# Nanobody design against a dinitrogenase iron-molybdenum cofactor biosynthesis domain-containing protein

Target, from Desulfosarcina (possibly one domain of the protein): MTKIAIPTFRKRVSPVFDTCKHMLVINCKNGSEVGRESIFLDNMTLNERCRIIENLGVTVIICGGISEAFGKILKCVKIELTNGIAGEVEDVLSAYLDGCLDTPKFYMPGFNPNGERK

Starting nanobody (both chains numbered sequentially): QVQLQESGGGLVQPGGSLRLSCAASGFTDRIASLRWYRQAPGEEREFVAFIRLVVDRTNYADSVKGRFTISRDNGKNTLYLQMNSLKPEDTAVYFCVAKELYGARSWGQGTQVTVSS

In silico complex, binder last:
Amino acid sequence: MTKIAIPTFRKRVSPVFDTCKHMLVINCKNGSEVGRESIFLDNMTLNERCRIIENLGVTVIICGGISEAFGKILKCVKIELTNGIAGEVEDVLSAYLDGCLDTPKFYMPGFNPNGERK
Amino acid sequence: QVQLQESGGGLVQPGGSLRLSCAASGFTDRIASLRWYRQAPGEEREFVAFIRLVVDRTNYADSVKGRFTISRDNGKNTLYLQMNSLKPEDTAVYFCVAKELYGARSWGQGTQVTVSS
């Protein structure tokens, strides 16, 4: 069982993880989604957000904007982090699972992954 | 940094089979996904097969679907590409690529596959 977290705003990836109100957690097994749950994060500190992520057993985060400080906190818990992502949550999740997420279609405005090899 | 070494390439007849291996070493617990690319002389690198390790989900180029199978041996940190029903157009250098948890990529040096009668 693998848990993927996506900070959300309505049906899209949230532009800001540090202060987002909602996070979707998707449960995957044997290559397929088997469940999901929505987590309410309003008024939580960065450390509280990290503790919830850890307690849920989340190992993958796909997000938009994230501060350097929060990124460092999350690295202490060995989470796969993909940031700078924009788009509809369902399209982003499908592209991640299939290895198709790293394309300009999913980049946040102004995001530039300089020097990336394909 | 993760290091990758491909092996198992060679010369085979059309319709034949080969099994490529990609052995990973060095910080292998950091690998999030693995893929195979191939490159024929004078051509651009072409996607072949992909595996998302944390969910064990695979994806293939249309040109190889049904003929190639990507798999792994977790006990040895080895990725495989089983290539069946090989065609002359499959002739290329095949590369293994790892993407790590924080986005870094590591490339192998490649292994030559030649399909010729």

Nothing was measured in the lab; every structure and outcome here was computed.

Design 1. Y102F, in CDR3 of the binder, was predicted to have a neutral influence on binding. The tyrosine had rested against target K75, and the phenylalanine kept that contact while also reaching target L81. The hydroxyl therefore seemed to add little at this stage, with the ring doing the packing. The starting sequence remained the working design.

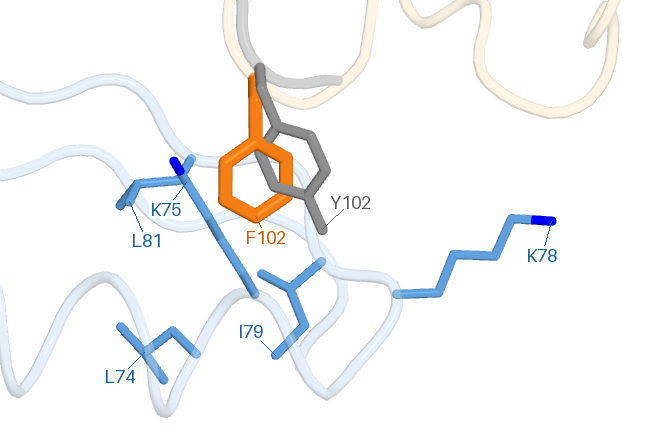
Y102F beside target K75 and L81, with the old side chain in gray, the new one in orange and target residues in blue. The close-ups each come from a single predicted structure, whose polar contacts are dashed; the description keeps to bonds found in a majority of the models.

Design 2. A32S in CDR1 together with L101S in CDR3 gave what was probably a worse binder. Both serines still touched target E80, but position 101 lost its backbone hydrogen bond to target L81. Binder R52 also lost its salt bridge to E80, and binder V55 came away from target C28 and L97, although binder Y102 picked up L81. Replacing two nonpolar side chains around E80 may have loosened the fit, but their separate effects were unknown. Neither was kept.

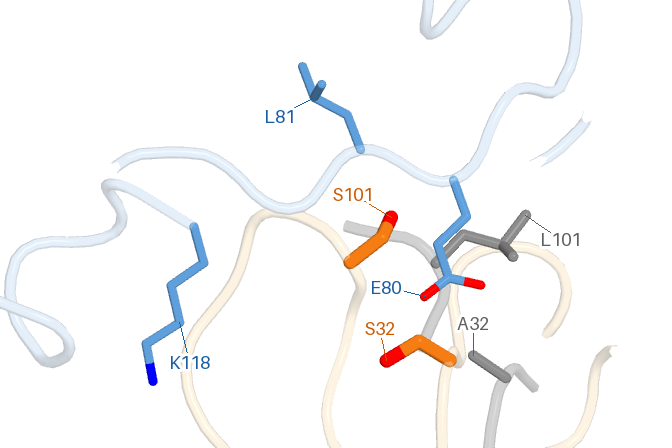
L101S and A32S near target E80 and L81.

Design 3. In the R35Y variant, predicted recognition of the target was poorer. Like the CDR1 arginine, the tyrosine hydrogen-bonded to the backbone of target G99, and the only contact lost was between binder V55 and target L97. A charged, flexible donor may have suited that backbone better than a rigid phenol, though the contacts explained little. R35 stayed.

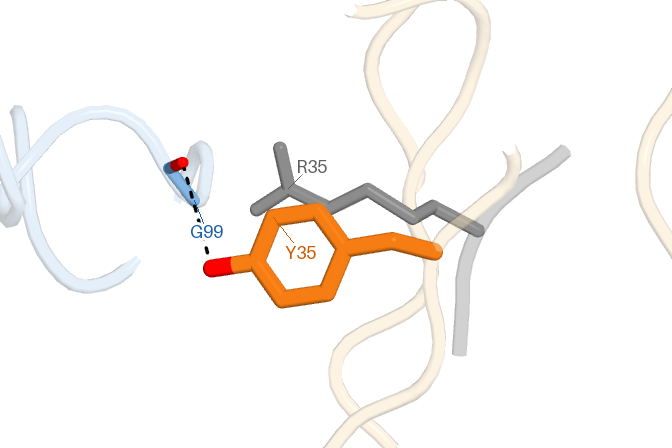
R35Y next to target G99.

Design 4. With D29R, binding would probably be severely compromised. The CDR1 aspartate had formed a salt bridge with target K78, and the variant could not be placed on the target with confidence. Reversing the charge presumably turned an attraction into a repulsion between two positive side chains. The working design kept D29.

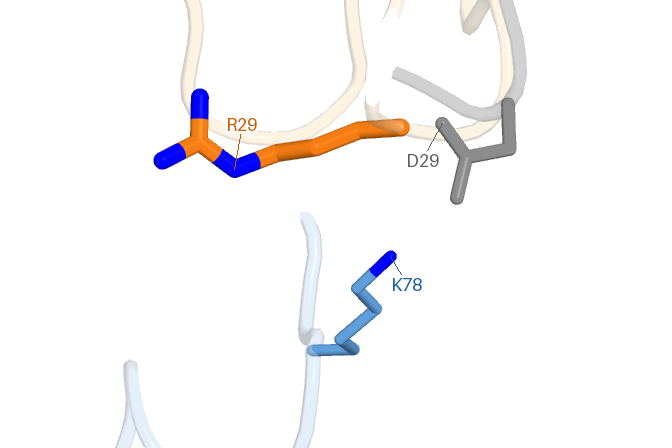
D29R laid onto the earlier design's pose, with target K78.

Design 5. R35I and N59T together were predicted to strongly disfavor binding. Binder R35 had bonded to the backbone of target G99, while N59 in CDR2 had lain against target D98 and bonded to its backbone. No reliable binding mode emerged for the pair. Both mutations shortened side chains that reached the same stretch of target backbone, but this design could not tell their effects apart. Both were dropped.

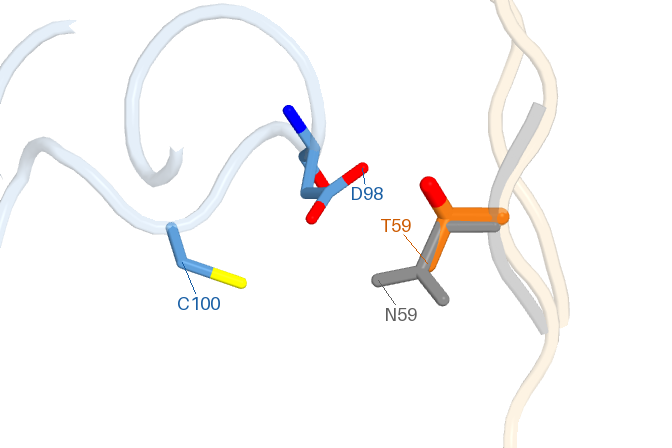
N59T laid onto the earlier design's pose, near target D98 and C100.

Design 6. R35I alone made what was probably a much worse binder, again without a dependable model of the complex. An isoleucine side chain cannot donate a hydrogen bond to target G99, which may be why it fared worse than tyrosine. It was enough to account for the previous result, leaving the effect of N59T unknown. The arginine was retained.

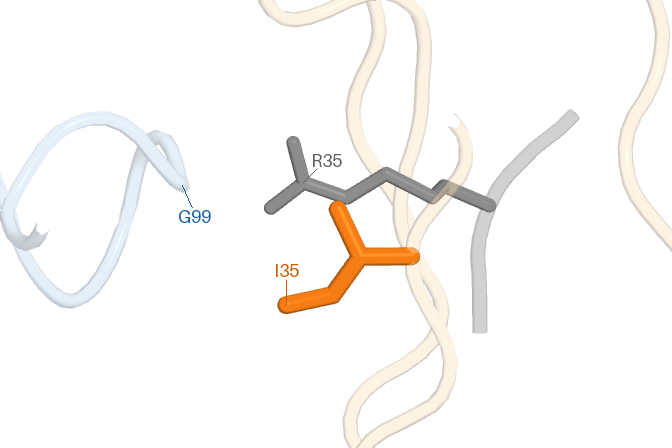
R35I next to target G99.

Design 7. In the variant carrying R35Q and V54D, predicted recognition was far poorer, and the nanobody's placement was uncertain. V54 in CDR2 had packed against target T2 and hydrogen-bonded to it through the backbone. Aspartate may have brought an unwelcome charge near target E80, and the shorter, neutral glutamine may have failed to replace binder R35 at target G99. Either could have been responsible, and neither was carried forward.

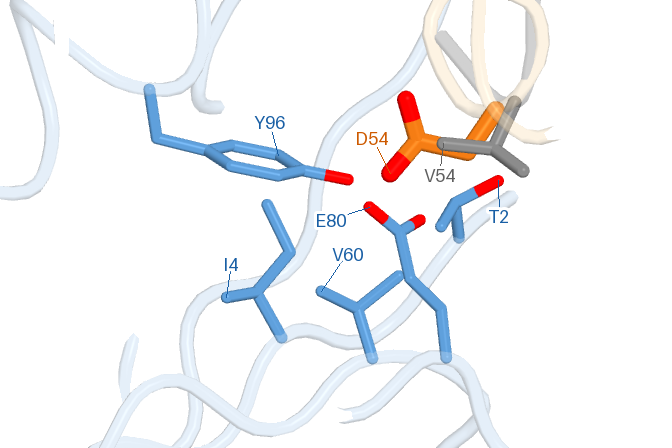
V54D laid onto the earlier design's pose, among target T2, V60, E80 and Y96.

Design 8. With E100D in CDR3, binding would probably be improved. Neither the glutamate nor the aspartate made a lasting contact with the target. Elsewhere, however, binder K99 gained a salt bridge to target D102, and binder V54 reached target V60. The shorter side chain may have acted indirectly, by changing how CDR3 sat and positioned its neighboring lysine. This became the working design.

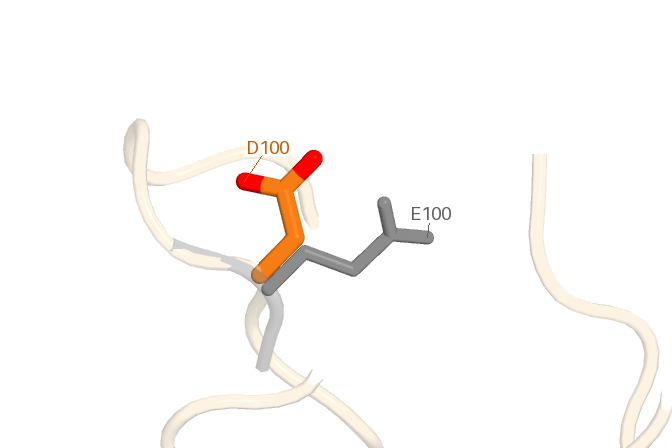
E100D, with no target residue close enough to be drawn.

Design 9. R52W in CDR2 was predicted to strongly disfavor binding. The arginine had formed a salt bridge with target E80, lain against target Y96 and bonded to the Y96 backbone. With tryptophan, no convincing complex was obtained. The broad, rigid ring was probably a poor fit for this space and poorly placed to supply the hydrogen bond. The mutation was discarded.

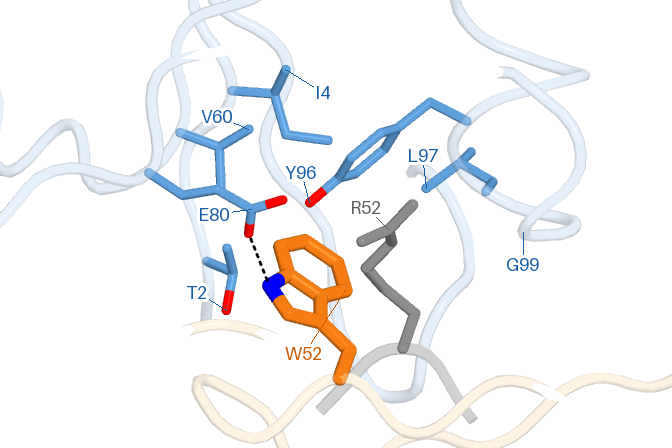
R52W among target E80, Y96 and L97.

Design 10. V54A gave what was probably a better binder. Alanine kept the backbone hydrogen bond to target T2 but gave up the valine's packing against T2 and V60. Meanwhile, binder Y102 gained a hydrogen bond to the backbone of target K75. The backbone bond seemed to matter more than side-chain bulk here, and the smaller residue may have let the nanobody settle differently. V54A joined E100D in the working design.

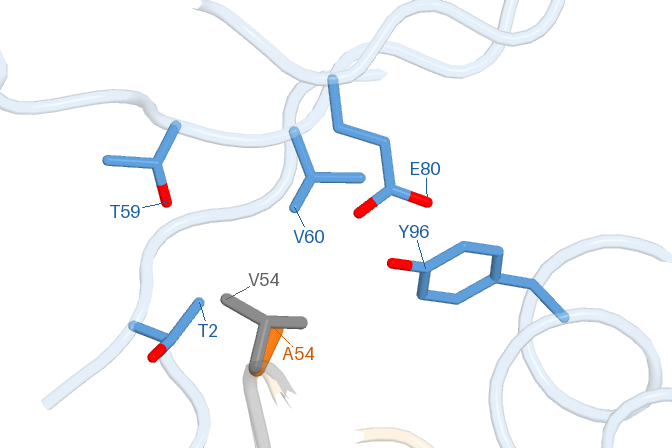
V54A near target T2 and V60.

Design 11. In the R57L variant, predicted recognition was far poorer, with no trustworthy placement on the target. This CDR2 arginine had packed against target G31 and L97, bonded to the G31 backbone and formed a salt bridge with target D98. Leucine could offer nonpolar surface but neither polar interaction, which likely explained the loss. R57 was kept.

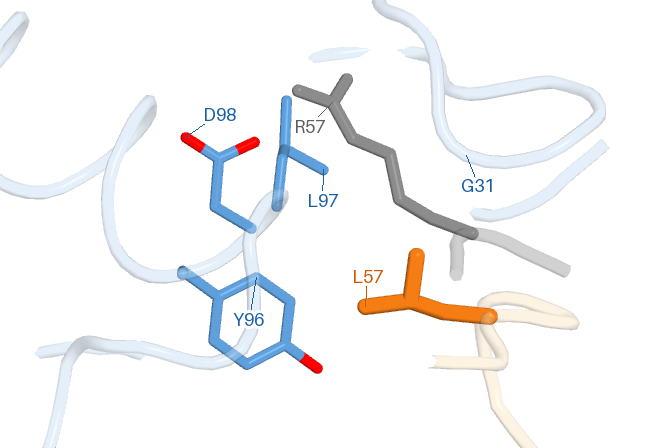
R57L among target G31, L97 and D98.

Design 12. With D29T and R57N, binding would probably be badly compromised. Threonine lost the salt bridge to target K78 and found no stable partner. Asparagine still touched target L97 and formed hydrogen bonds to its backbone and to target D98, but it lost target G31 and the charge pairing. Neutral hydrogen bonds apparently did not make up for the two salt bridges, although the cost could not be divided between the mutations. The working design was unchanged.

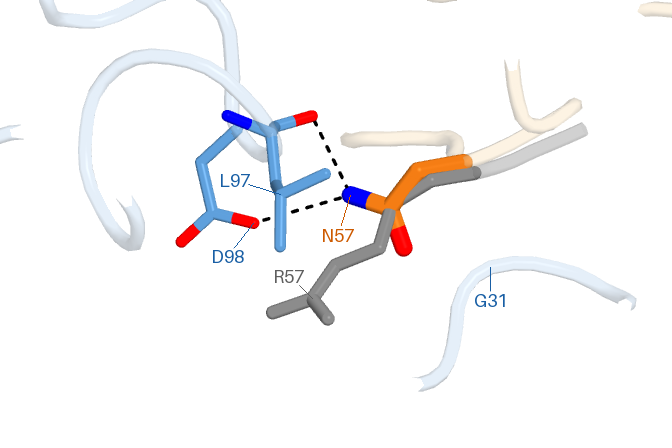
R57N with target G31, L97 and D98.

Design 13. Y102W and R105L, both in CDR3, were together predicted to favor binding. Tryptophan stayed against target K75 and exchanged the tyrosine's hydrogen bond to the K75 backbone for one to the backbone of target I79. Leucine gave up the arginine's salt bridge to target D102 and made no consistent contact in this model. The larger ring may have fitted better, and binder K99 already paired with D102, but neither mutation was tested alone. Both entered the working design.

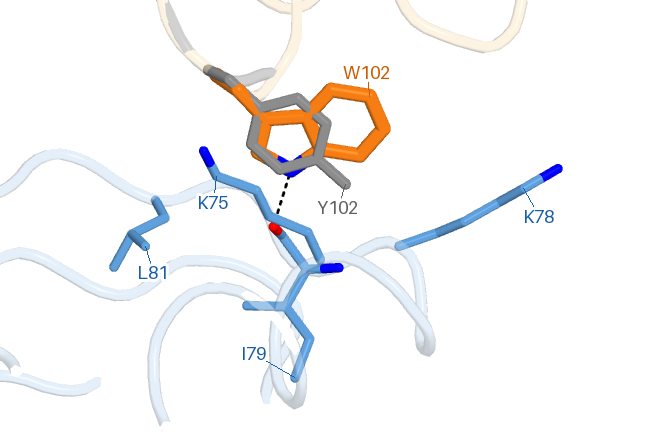
Y102W beside target K75 and I79.

Design 14. R52N produced what was probably a better binder. Asparagine kept both the packing against target Y96 and the hydrogen bond to its backbone, while the salt bridge to target E80 disappeared. Taken with R52W, this suggested that the site called for a well-fitting hydrogen-bond donor and could do without the charge. R52N was added to the working design.

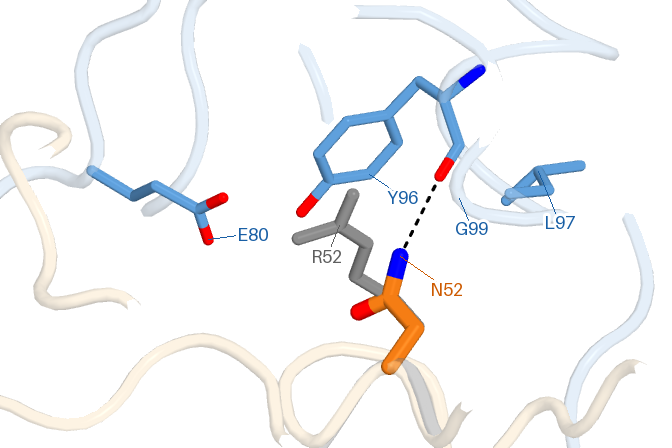
R52N near target E80 and Y96.

Design 15. In the V55M variant, predicted recognition was far poorer. The CDR2 valine had sat against target T2, C28 and L97, with a backbone-to-backbone hydrogen bond to target G31. Methionine extended the packing to target I4, G31 and Y96 but lost that bond. Binder N52 lost its packing and backbone bond at Y96, and binder W102 lost its bond to target I79. New hydrogen bonds from N52 to Y96 and from binder R57 to the L97 backbone evidently did not compensate. The longer side chain probably pushed the interface out of register, and V55 stayed.

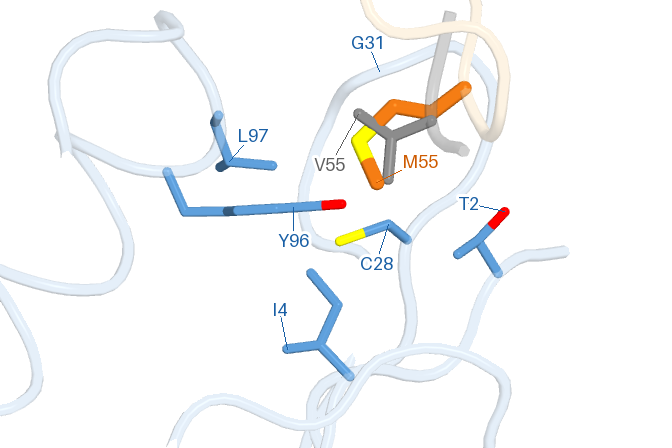
V55M among target T2, I4, C28, G31, Y96 and L97.

Design 16. With F50Y and A54P in CDR2, binding would probably be compromised. Tyrosine kept the phenylalanine's packing against target D98 and G99 and added a hydrogen bond to the backbone of target Y96. Proline retained the backbone bond to target T2 and touched target V60, while binder L105 reached target K118. These added contacts did not explain the decline, which could not be assigned to either mutation. Neither was adopted.

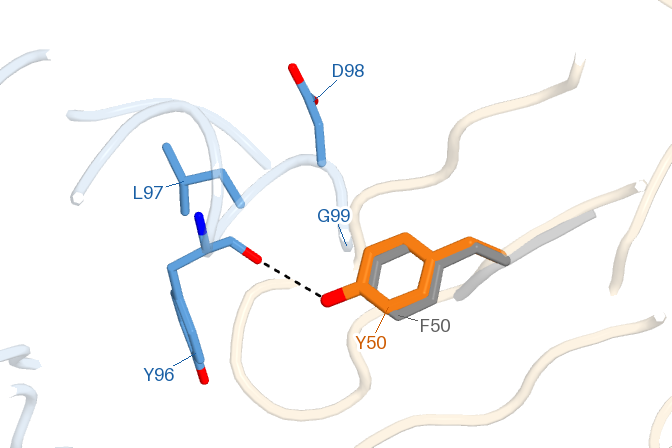
F50Y near target Y96, D98 and G99.

Design 14 was the best overall, carrying R52N, V54A, E100D, Y102W and R105L. It was predicted to bind far better than the starting nanobody, with a confidently modelled interface in which binder L101 also touched target K78 and binder L105 lay against target E116.

Final sequence: QVQLQESGGGLVQPGGSLRLSCAASGFTDRIASLRWYRQAPGEEREFVAFINLAVDRTNYADSVKGRFTISRDNGKNTLYLQMNSLKPEDTAVYFCVAKDLWGALSWGQGTQVTVSS

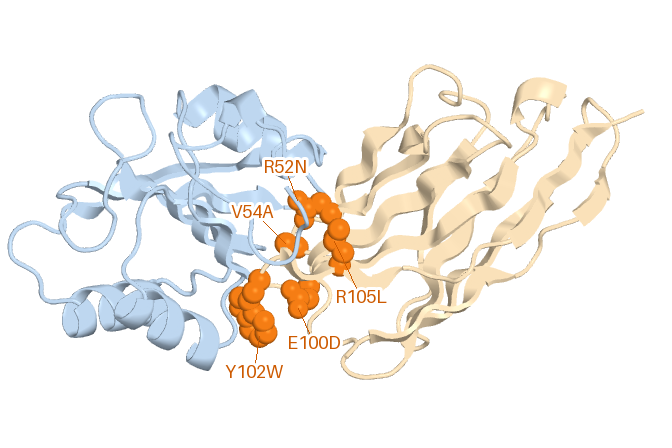
The final complex, with the target in pale blue, the binder in pale orange and side chains that differ from the start as orange spheres.

The predictions favored a binder that gripped target residues 96 to 99, largely through their backbone. Binder N52 bonded to Y96, N59 to D98 and R35 to G99, with F50 packed alongside. Arginine was preferred at binder positions 35 and 57, the latter linking target G31 and D98. On the other side, the favored arrangement had an acidic binder residue 29 facing target K78, nonpolar A32 and L101 against target E80, and an aromatic residue 102 against target K75. Tryptophan there came out ahead when paired with L105. Binder D100 appeared to help indirectly, with K99 pairing with target D102.

Compact side chains were favored in the middle of CDR2: asparagine at 52, alanine at 54 and valine at 55, the last two holding backbone bonds to target T2 and G31. The changes to avoid were a positive charge at 29, aliphatic replacements for R35 or R57, a bulky ring at 52 and a longer side chain at 55. Extra contacts alone did not make a better predicted binder, and the salt bridges from binder positions 52 and 105 could be given up.